Minibinder design against a MarR family DNA-binding transcriptional regulator from Micrococcus terreus

Target sequence: MPLSPHTLDTPQPSALPPVTGFRSLALRRLLSRHGQLWQQQVSTELTSVQFGVLLCLGHSPEGLVQSELGARLHLDKATVTELVRRMGRRGLITVHRDPDDGRRRIVSLTTAGHGILTELHGPAVQVDRLLLAGLDAAEQRELDRLLTRALTAEDAAGRDQP

Starting binder sequence: GMEKRFKKAAKALKKIEKESDDDDDKTLSKAWRAFFYVAIPLMKYHKHHHHDHHLKKKIEKMLKELEKLIKEAEKELAEAKAAKQ

Modelled complex:
């Protein structure tokens, strides 16, 4: 971000907040750094969201209903459907109909998906550590608390009509 | 080098995936799994061990297997297209 103190400065000085101090832009910068670290340390062809799918399924050895997987990852139906389709074609997960309710789709890890989860778990954890390395342990705990509060307040206040 | 071959493999897999209508393509699926397994040691080699001859040799073997699987997937795609014509 170039800063120019020369006579060609814009006519809109100081009344605007600095770009780096604007919270939504700061959050975007942090997510951008996360994406860069992810590609450097984890994978260029498996996204952190796709890893999130593997992680959720790793914690659910019986599989998950596809809609529940979407809810856990805070993804809309269309996004989850395409994500599951792509990951299924890549052999990382399988999808089958629930034998008790044919309208429900159950998503499960394959052996390969579990292997990739196991291999990438360490690098994925390291990305989290690198992202927050500028914060000490107390600051990281406070950040976790504040993020939880902010997201919980949005859920309670931002009730949407389905 | 190995990075170029890996990037070429990614390109080839994406092309096969785009052109294939079969969501249950076992050969493509196997090739993708091999691709992801190469990615991990390749990143370790690049990051920490540019002179690790043992790791380099292991990665080269894995790349050869990946490239073989890609050729198989390309052949199956071509055969499937010919059968539909």
């Amino acid at each position: 971000m170039p800063l120019s103190p020369h006579t060609l400065d814009t006519p809109q000085p100081s009344a605007l907040p600095p770009v780096t101090g604007f919270r939504s832009l700061a959050l975007r910068r942090l997510l951008s750094r996360h994406g860069q670290l992810w590609q450097q340390q984890v994978s260029t062809e498996l996204t952190s969201v796709q890893f999130g799918v593997l992680l959720c399924l790793g914690h659910s050895p019986e599989g998950l209903v596809q809609s529940e997987l979407g809810a856990r990852l805070h993804l809309d139906k269309a996004t989850v459907t395409e994500l599951v389709r792509r990951m299924g074609r890549r052999g990382l997960i399988t999808v089958h109909r629930d034998p008790d309710d044919g309208r429900r789709r159950i998503v499960s890890l394959t052996t390969a998906g579990h292997g990739i989860l196991t291999e990438l778990h360490g690098p994925a954890v390291q990305v989290d550590r690198l992202l927050l390395a500028g914060l000490d342990a107390a600051e990281q705990r406070e950040l976790d608390r504040l993020l939880t509060r902010a997201l919980t307040a949005e859920d309670a206040a931002g009730r949407d009509q389905p | 080098g190995m990075e170029k071959r890996f990037k070429k493999a990614a390109k080839a897999l994406k092309k096969i995936e785009k052109e294939s209508d079969d969501d249950d393509d076992k050969t493509l699926s196997k090739a993708w799994r091999a691709f992801f397994y190469v990615a991990i040691p390749l990143m370790k080699y690049h990051k920490h061990h540019h002179h690790d001859h043992h790791l380099k040799k292991k990665i080269e073997k894995m790349l050869k297997e990946l490239e073989k699987l890609i050729k198989e997937a390309e052949k199956e795609l071509a055969e499937a297209k010919a059968a539909k014509q």

All structures and binding effects described here were computed, and none was measured.

1. The first variant was A10G+S20D+D24G. In the starting binder, A10 rested against target E45, S20 made a backbone hydrogen bond with target R89, and D24 had no stable partner. Predicted engagement of the target waned, so the starting design remained the current lead. D20 kept the hydrogen bond, but G10 lost E45. Glycine may have both removed a small packing surface and loosened helix 1.

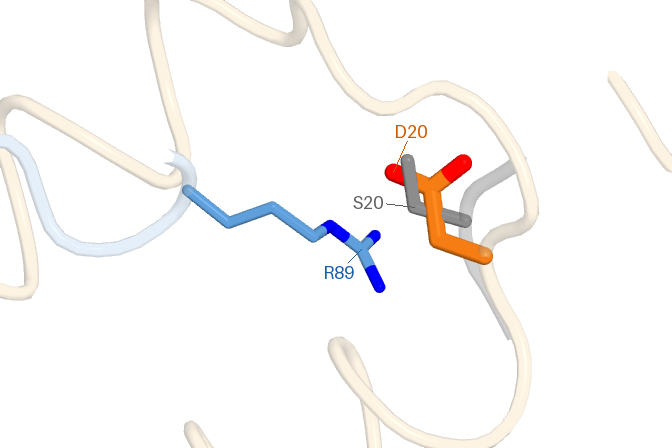
S20D beside target R89, with the old side chain in gray, the new one in orange and target residues in blue. In every panel, a dashed line is a polar contact in that particular model; the text counts only contacts that most of the models share.

2. D23E+D24G changed the binder's loop, where D23 formed salt bridges with target R85 and R89, and D24 made no lasting contact. Computed affinity held roughly steady, and the edits were not kept. E23 packed and paired with R85 alone, which suggested that one salt bridge from this position could suffice here.

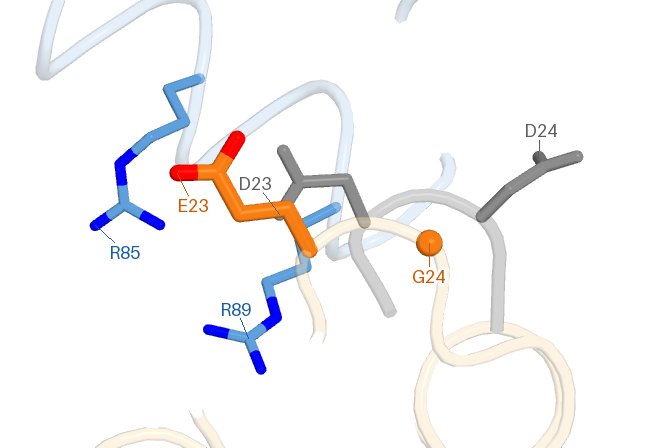
D23E+D24G with target R85 and R89.

3. D22Q+D23R+K47L replaced binder D22, which grazed target R89; D23, which paired with R85 and R89; and K47, which hydrogen-bonded to target Q41. This variant was predicted to associate less readily than the current lead and was dropped. Q22 still grazed R89, while R23 and L47 found no stable partners. Placing a positive charge beside two target arginines was a likely cause, though it was not tested alone.

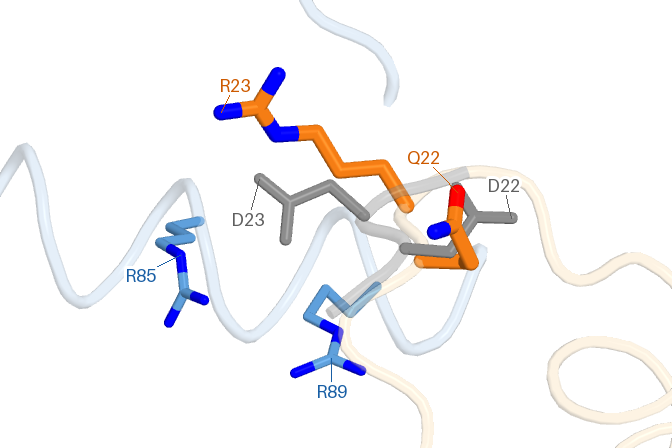
D22Q+D23R with target R85 and R89.

4. K14N+E17M+I40M altered both helices. Binder K14 had paired with target E45, E17 had a salt bridge to R90 and a backbone hydrogen bond with R89, and I40 had lain against E119 and L120. The prediction was for looser binding, and the current lead stayed. N14 lost E45, and M40 touched only E119. M17 kept the backbone bond and packed against target R86, R89 and R90, while binder F36 also reached R90. The added packing apparently did not repay the lost charge pairs.

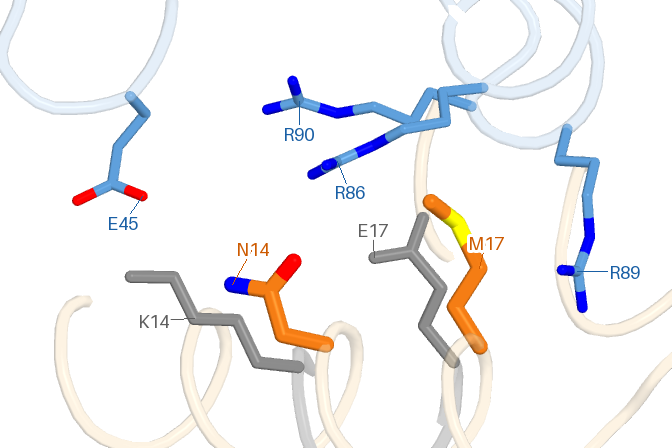
K14N+E17M with target E45, R86, R89 and R90.

5. In D25N+R33M+M43R, binder D25 had no regular contact, R33 leaned on target A112, and M43 on target Q41 and V42. With these edits the binder was expected to grip better, and it became the current lead. M33 nestled against target L92, A112 and I116, and R43 against Q40 and Q41. Binder K14 gained packing with E45, and S29 a hydrogen bond to the R89 backbone. Methionine plausibly suited the nonpolar patch better than arginine, but the edits shared the credit.

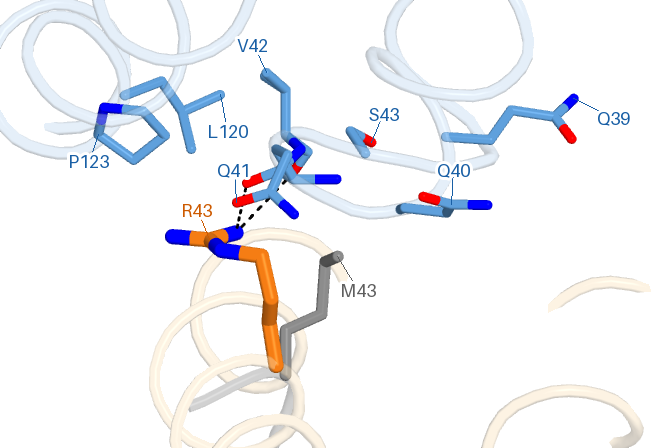
M43R with target Q39, Q40, Q41, V42, S43, L120 and P123.

6. S20D+K30A+K47R came next. Binder S20 had its backbone bond with target R89, K30 had no steady partner, and K47 now only brushed target Q41. By the model's reckoning this variant was a stronger binder, and it became the current lead. D20 and R47 kept the old contacts, binder M33 gained target G91, and R43 lost target Q40. These shifts explained little, although a more negative binder may have suited the target's cluster of arginines.

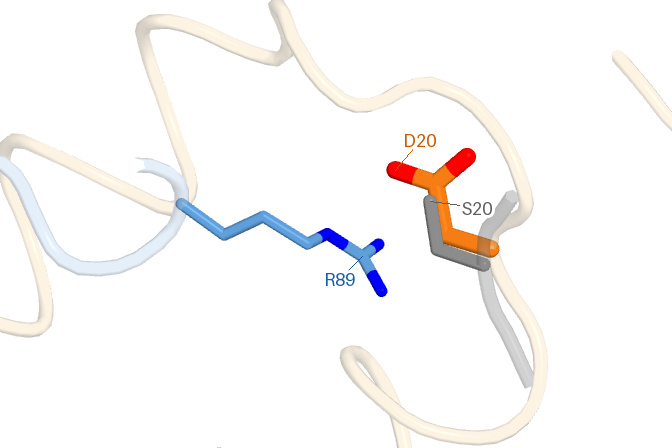
S20D with target R89.

7. D22Q+S29W+Y37I replaced binder D22, which skimmed target R89; S29, which bonded to the R89 backbone; and Y37, which bonded to the target A112 backbone and lay over G115 and I116. Modelled engagement fell sharply, and the variant was dropped. It could not be placed reliably on the target, so its contacts were unknown. Tryptophan may have been too large for the serine's site, or isoleucine a poor substitute for the flat ring.

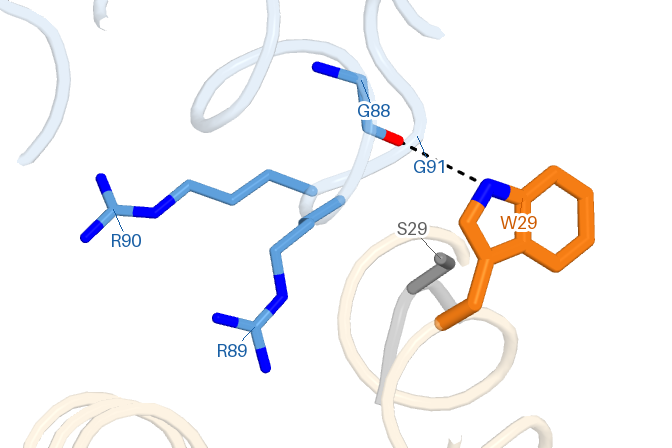
S29W with target G88, R89, R90 and G91.

8. Before L28R+Y37F+I40S, binder L28 lightly touched target R89, Y37 met A112, G115 and I116, and I40 met E119 and L120. Under these edits predicted affinity went down, leaving the current lead in place. R28 bonded to the R89 backbone but brought two positive charges together. F37 kept the packing without the hydrogen bond, S40 bonded to E119 but lost L120, and binder M33 lost target L92. Repulsion, the missing hydroxyl or reduced nonpolar contact could each have contributed.

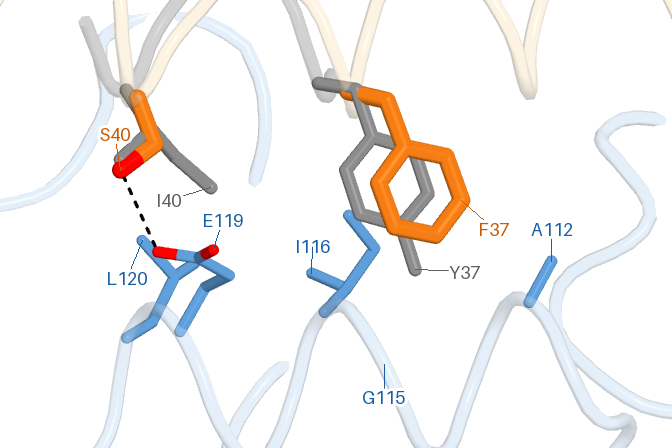
Y37F+I40S with target A112, G115, I116, E119 and L120.

9. N25D+M33R+Y37A changed binder N25, which had no stable contact; M33, which touched target G91, L92 and A112; and Y37, which covered A112, G115 and I116. The variant was computed to associate far less readily and was set aside. No dependable binding arrangement emerged. Because the starting design had formed an interface with D25 and R33, loss of the ring at 37 was the main suspect.

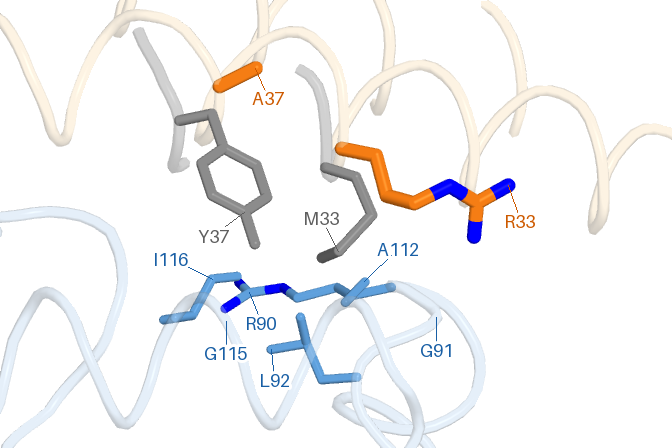
M33R+Y37A with target R90, G91, L92, A112, G115 and I116.

10. A39M+P41A changed two residues in binder helix 2, neither in steady contact with the target. The prediction was for tighter binding, and this variant became the current lead. M39 reached target I116 and L120, binder Y37 gained packing with A112, and I40 with G115 and I116. Binder E17 lost its backbone bond with target R89, D23 its packing there, and M33 its contact with L92. Methionine probably covered open nonpolar surface, and removing proline may have regularized the helix. The two effects were not separated.

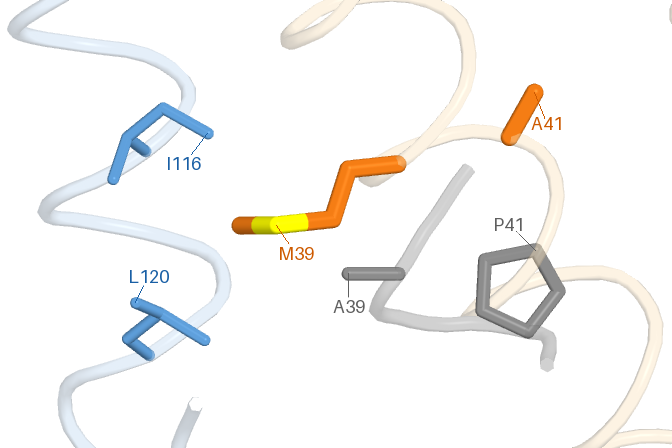
A39M+P41A with target I116 and L120.

11. In A10R+E17A+D20I, binder A10 had just reached target E45, E17 had paired with R90, and D20 had both a salt bridge and a backbone bond with R89. This binder was expected to grip much worse and was not kept. R10 paired with E45, which binder M39 also touched, but A17 and I20 offered only backbone bonds with R89. The new salt bridge seemingly could not replace those to the target's arginines.

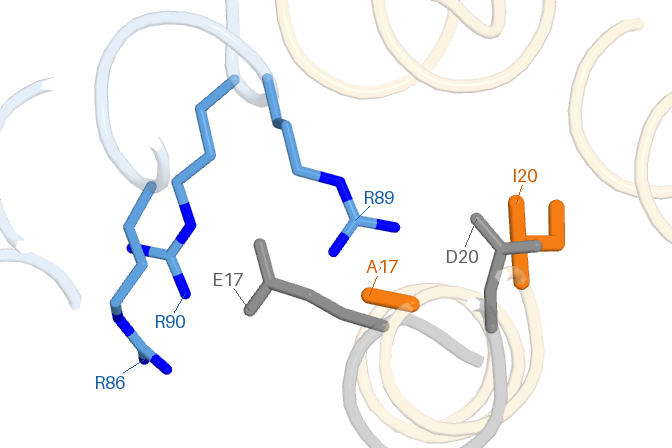
E17A+D20I with target R86, R89 and R90.

12. A10V+E17D+F35H edited binder A10, in faint contact with target E45; E17, paired with target R90; and F35, which rested on E45. By the model's reckoning this was a far weaker binder, and the current lead stood. Its position on the target was too uncertain to read contacts from. Aspartate may have been too short to reach R90, but either edit near E45 could also have been responsible.

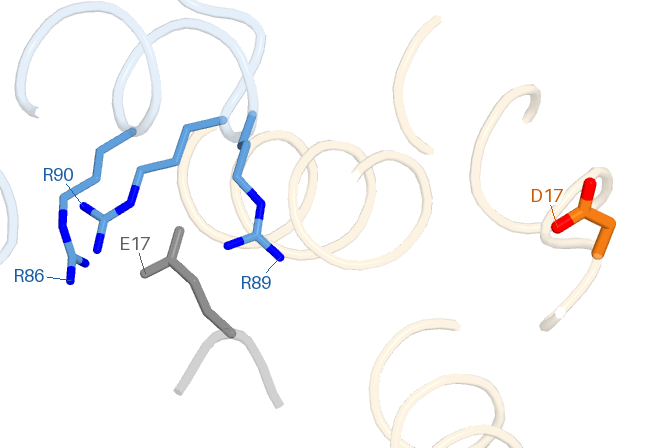
E17D with target R86, R89 and R90, shown with the variant laid onto the earlier design's pose.

13. D20S+M33R+M39A restored three starting residues. Binder D20 had paired with target R89, M33 had touched G91, and M39 had covered I116 and L120. Predicted engagement waned, and the edits were discarded. S20 kept only the backbone bond, R33 still touched G91, and A39 made no lasting contact. Binder E17 gained a salt bridge to target R86, while F36 lost R90. The missing charge at 20 and packing at 39 were plausible causes.

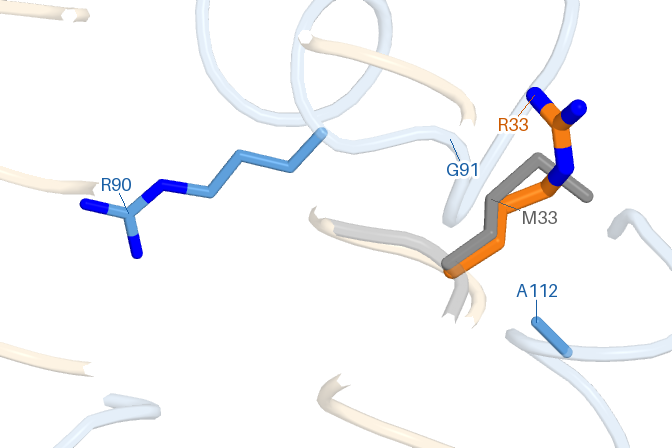
M33R with target R90, G91 and A112.

14. E17W+D23E replaced binder E17, which paired with target R90, and D23, which paired with R85 and R89. Computed affinity dropped steeply, so the current lead was retained. W17 lay against target R86, and E23 scarcely reached its arginines. Binder K14 gained a bond to the target T44 backbone, but D20 lost its backbone bond with R89, and R43 lost a salt bridge to target E119. Since D23E was tolerated in variant 2, albeit in an earlier design, E17W seemed the likelier cause.

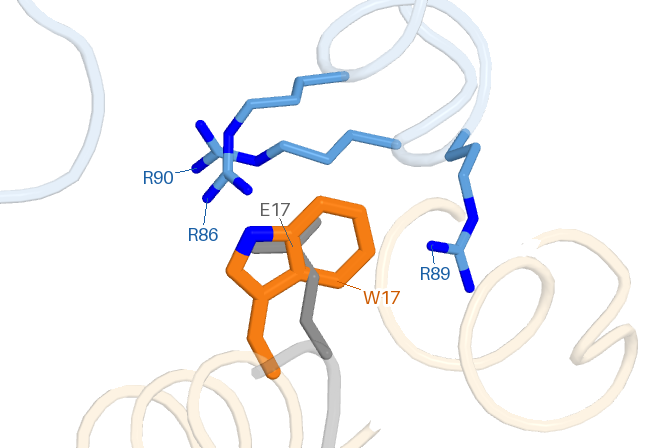
E17W with target R86, R89 and R90.

15. S29K+F35Y changed binder S29, bonded to the target R89 backbone, and F35, set against target E45. This variant was predicted to associate far less readily and was dropped. No trustworthy placement was found. A long, positive lysine probably fitted poorly beside target R89 and R90, although the added hydroxyl at 35 could not be ruled out.

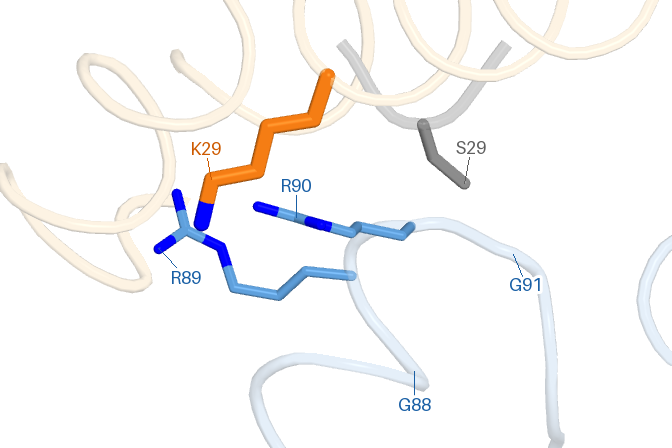
S29K with target G88, R89, R90 and G91, shown with the variant laid onto the earlier design's pose.

The best design overall was variant 10, which carried S20D+D25N+K30A+R33M+A39M+P41A+M43R+K47R. It was predicted to bind far better than the starting design, and its interface was modelled with confidence.

Final binder sequence: GMEKRFKKAAKALKKIEKEDDDDDNKTLSAAWMAFFYVMIALRKYHRHHHHDHHLKKKIEKMLKELEKLIKEAEKELAEAKAAKQ

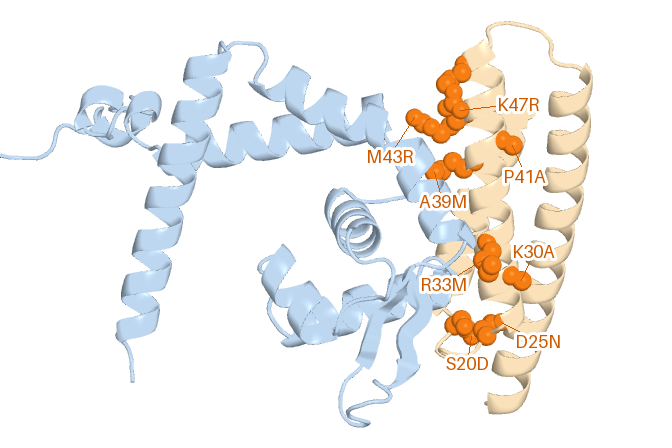
The whole final complex, with the target in pale blue, the binder in pale orange and side chains that differ from the start as orange spheres.

The predictions favored acidic binder residues facing the target's arginines: E17 with R90, D20 with R89, and D23 with R85 and R89. They also favored a small hydrogen-bonding residue, S29, at the target R89 backbone. Along binder helix 2, they favored aromatic and other nonpolar side chains. W32 and F36 lay against target R90, F35 against E45, M33 against G91 and Y37 against A112, while F36, M39 and I40 surrounded target I116. Further along, binder R43 and R47 supplied positive charge for target E119.

The changes to avoid, judging by the predictions, were removing the acids, adding positive charge near the target's arginines at binder positions 23, 28 or 29, putting a bulky residue at 29, losing the ring at 37, and shrinking 39 or 40. Both variants that replaced F35 also fared much worse. Every variant combined edits, so these preferences for single positions remained inferences.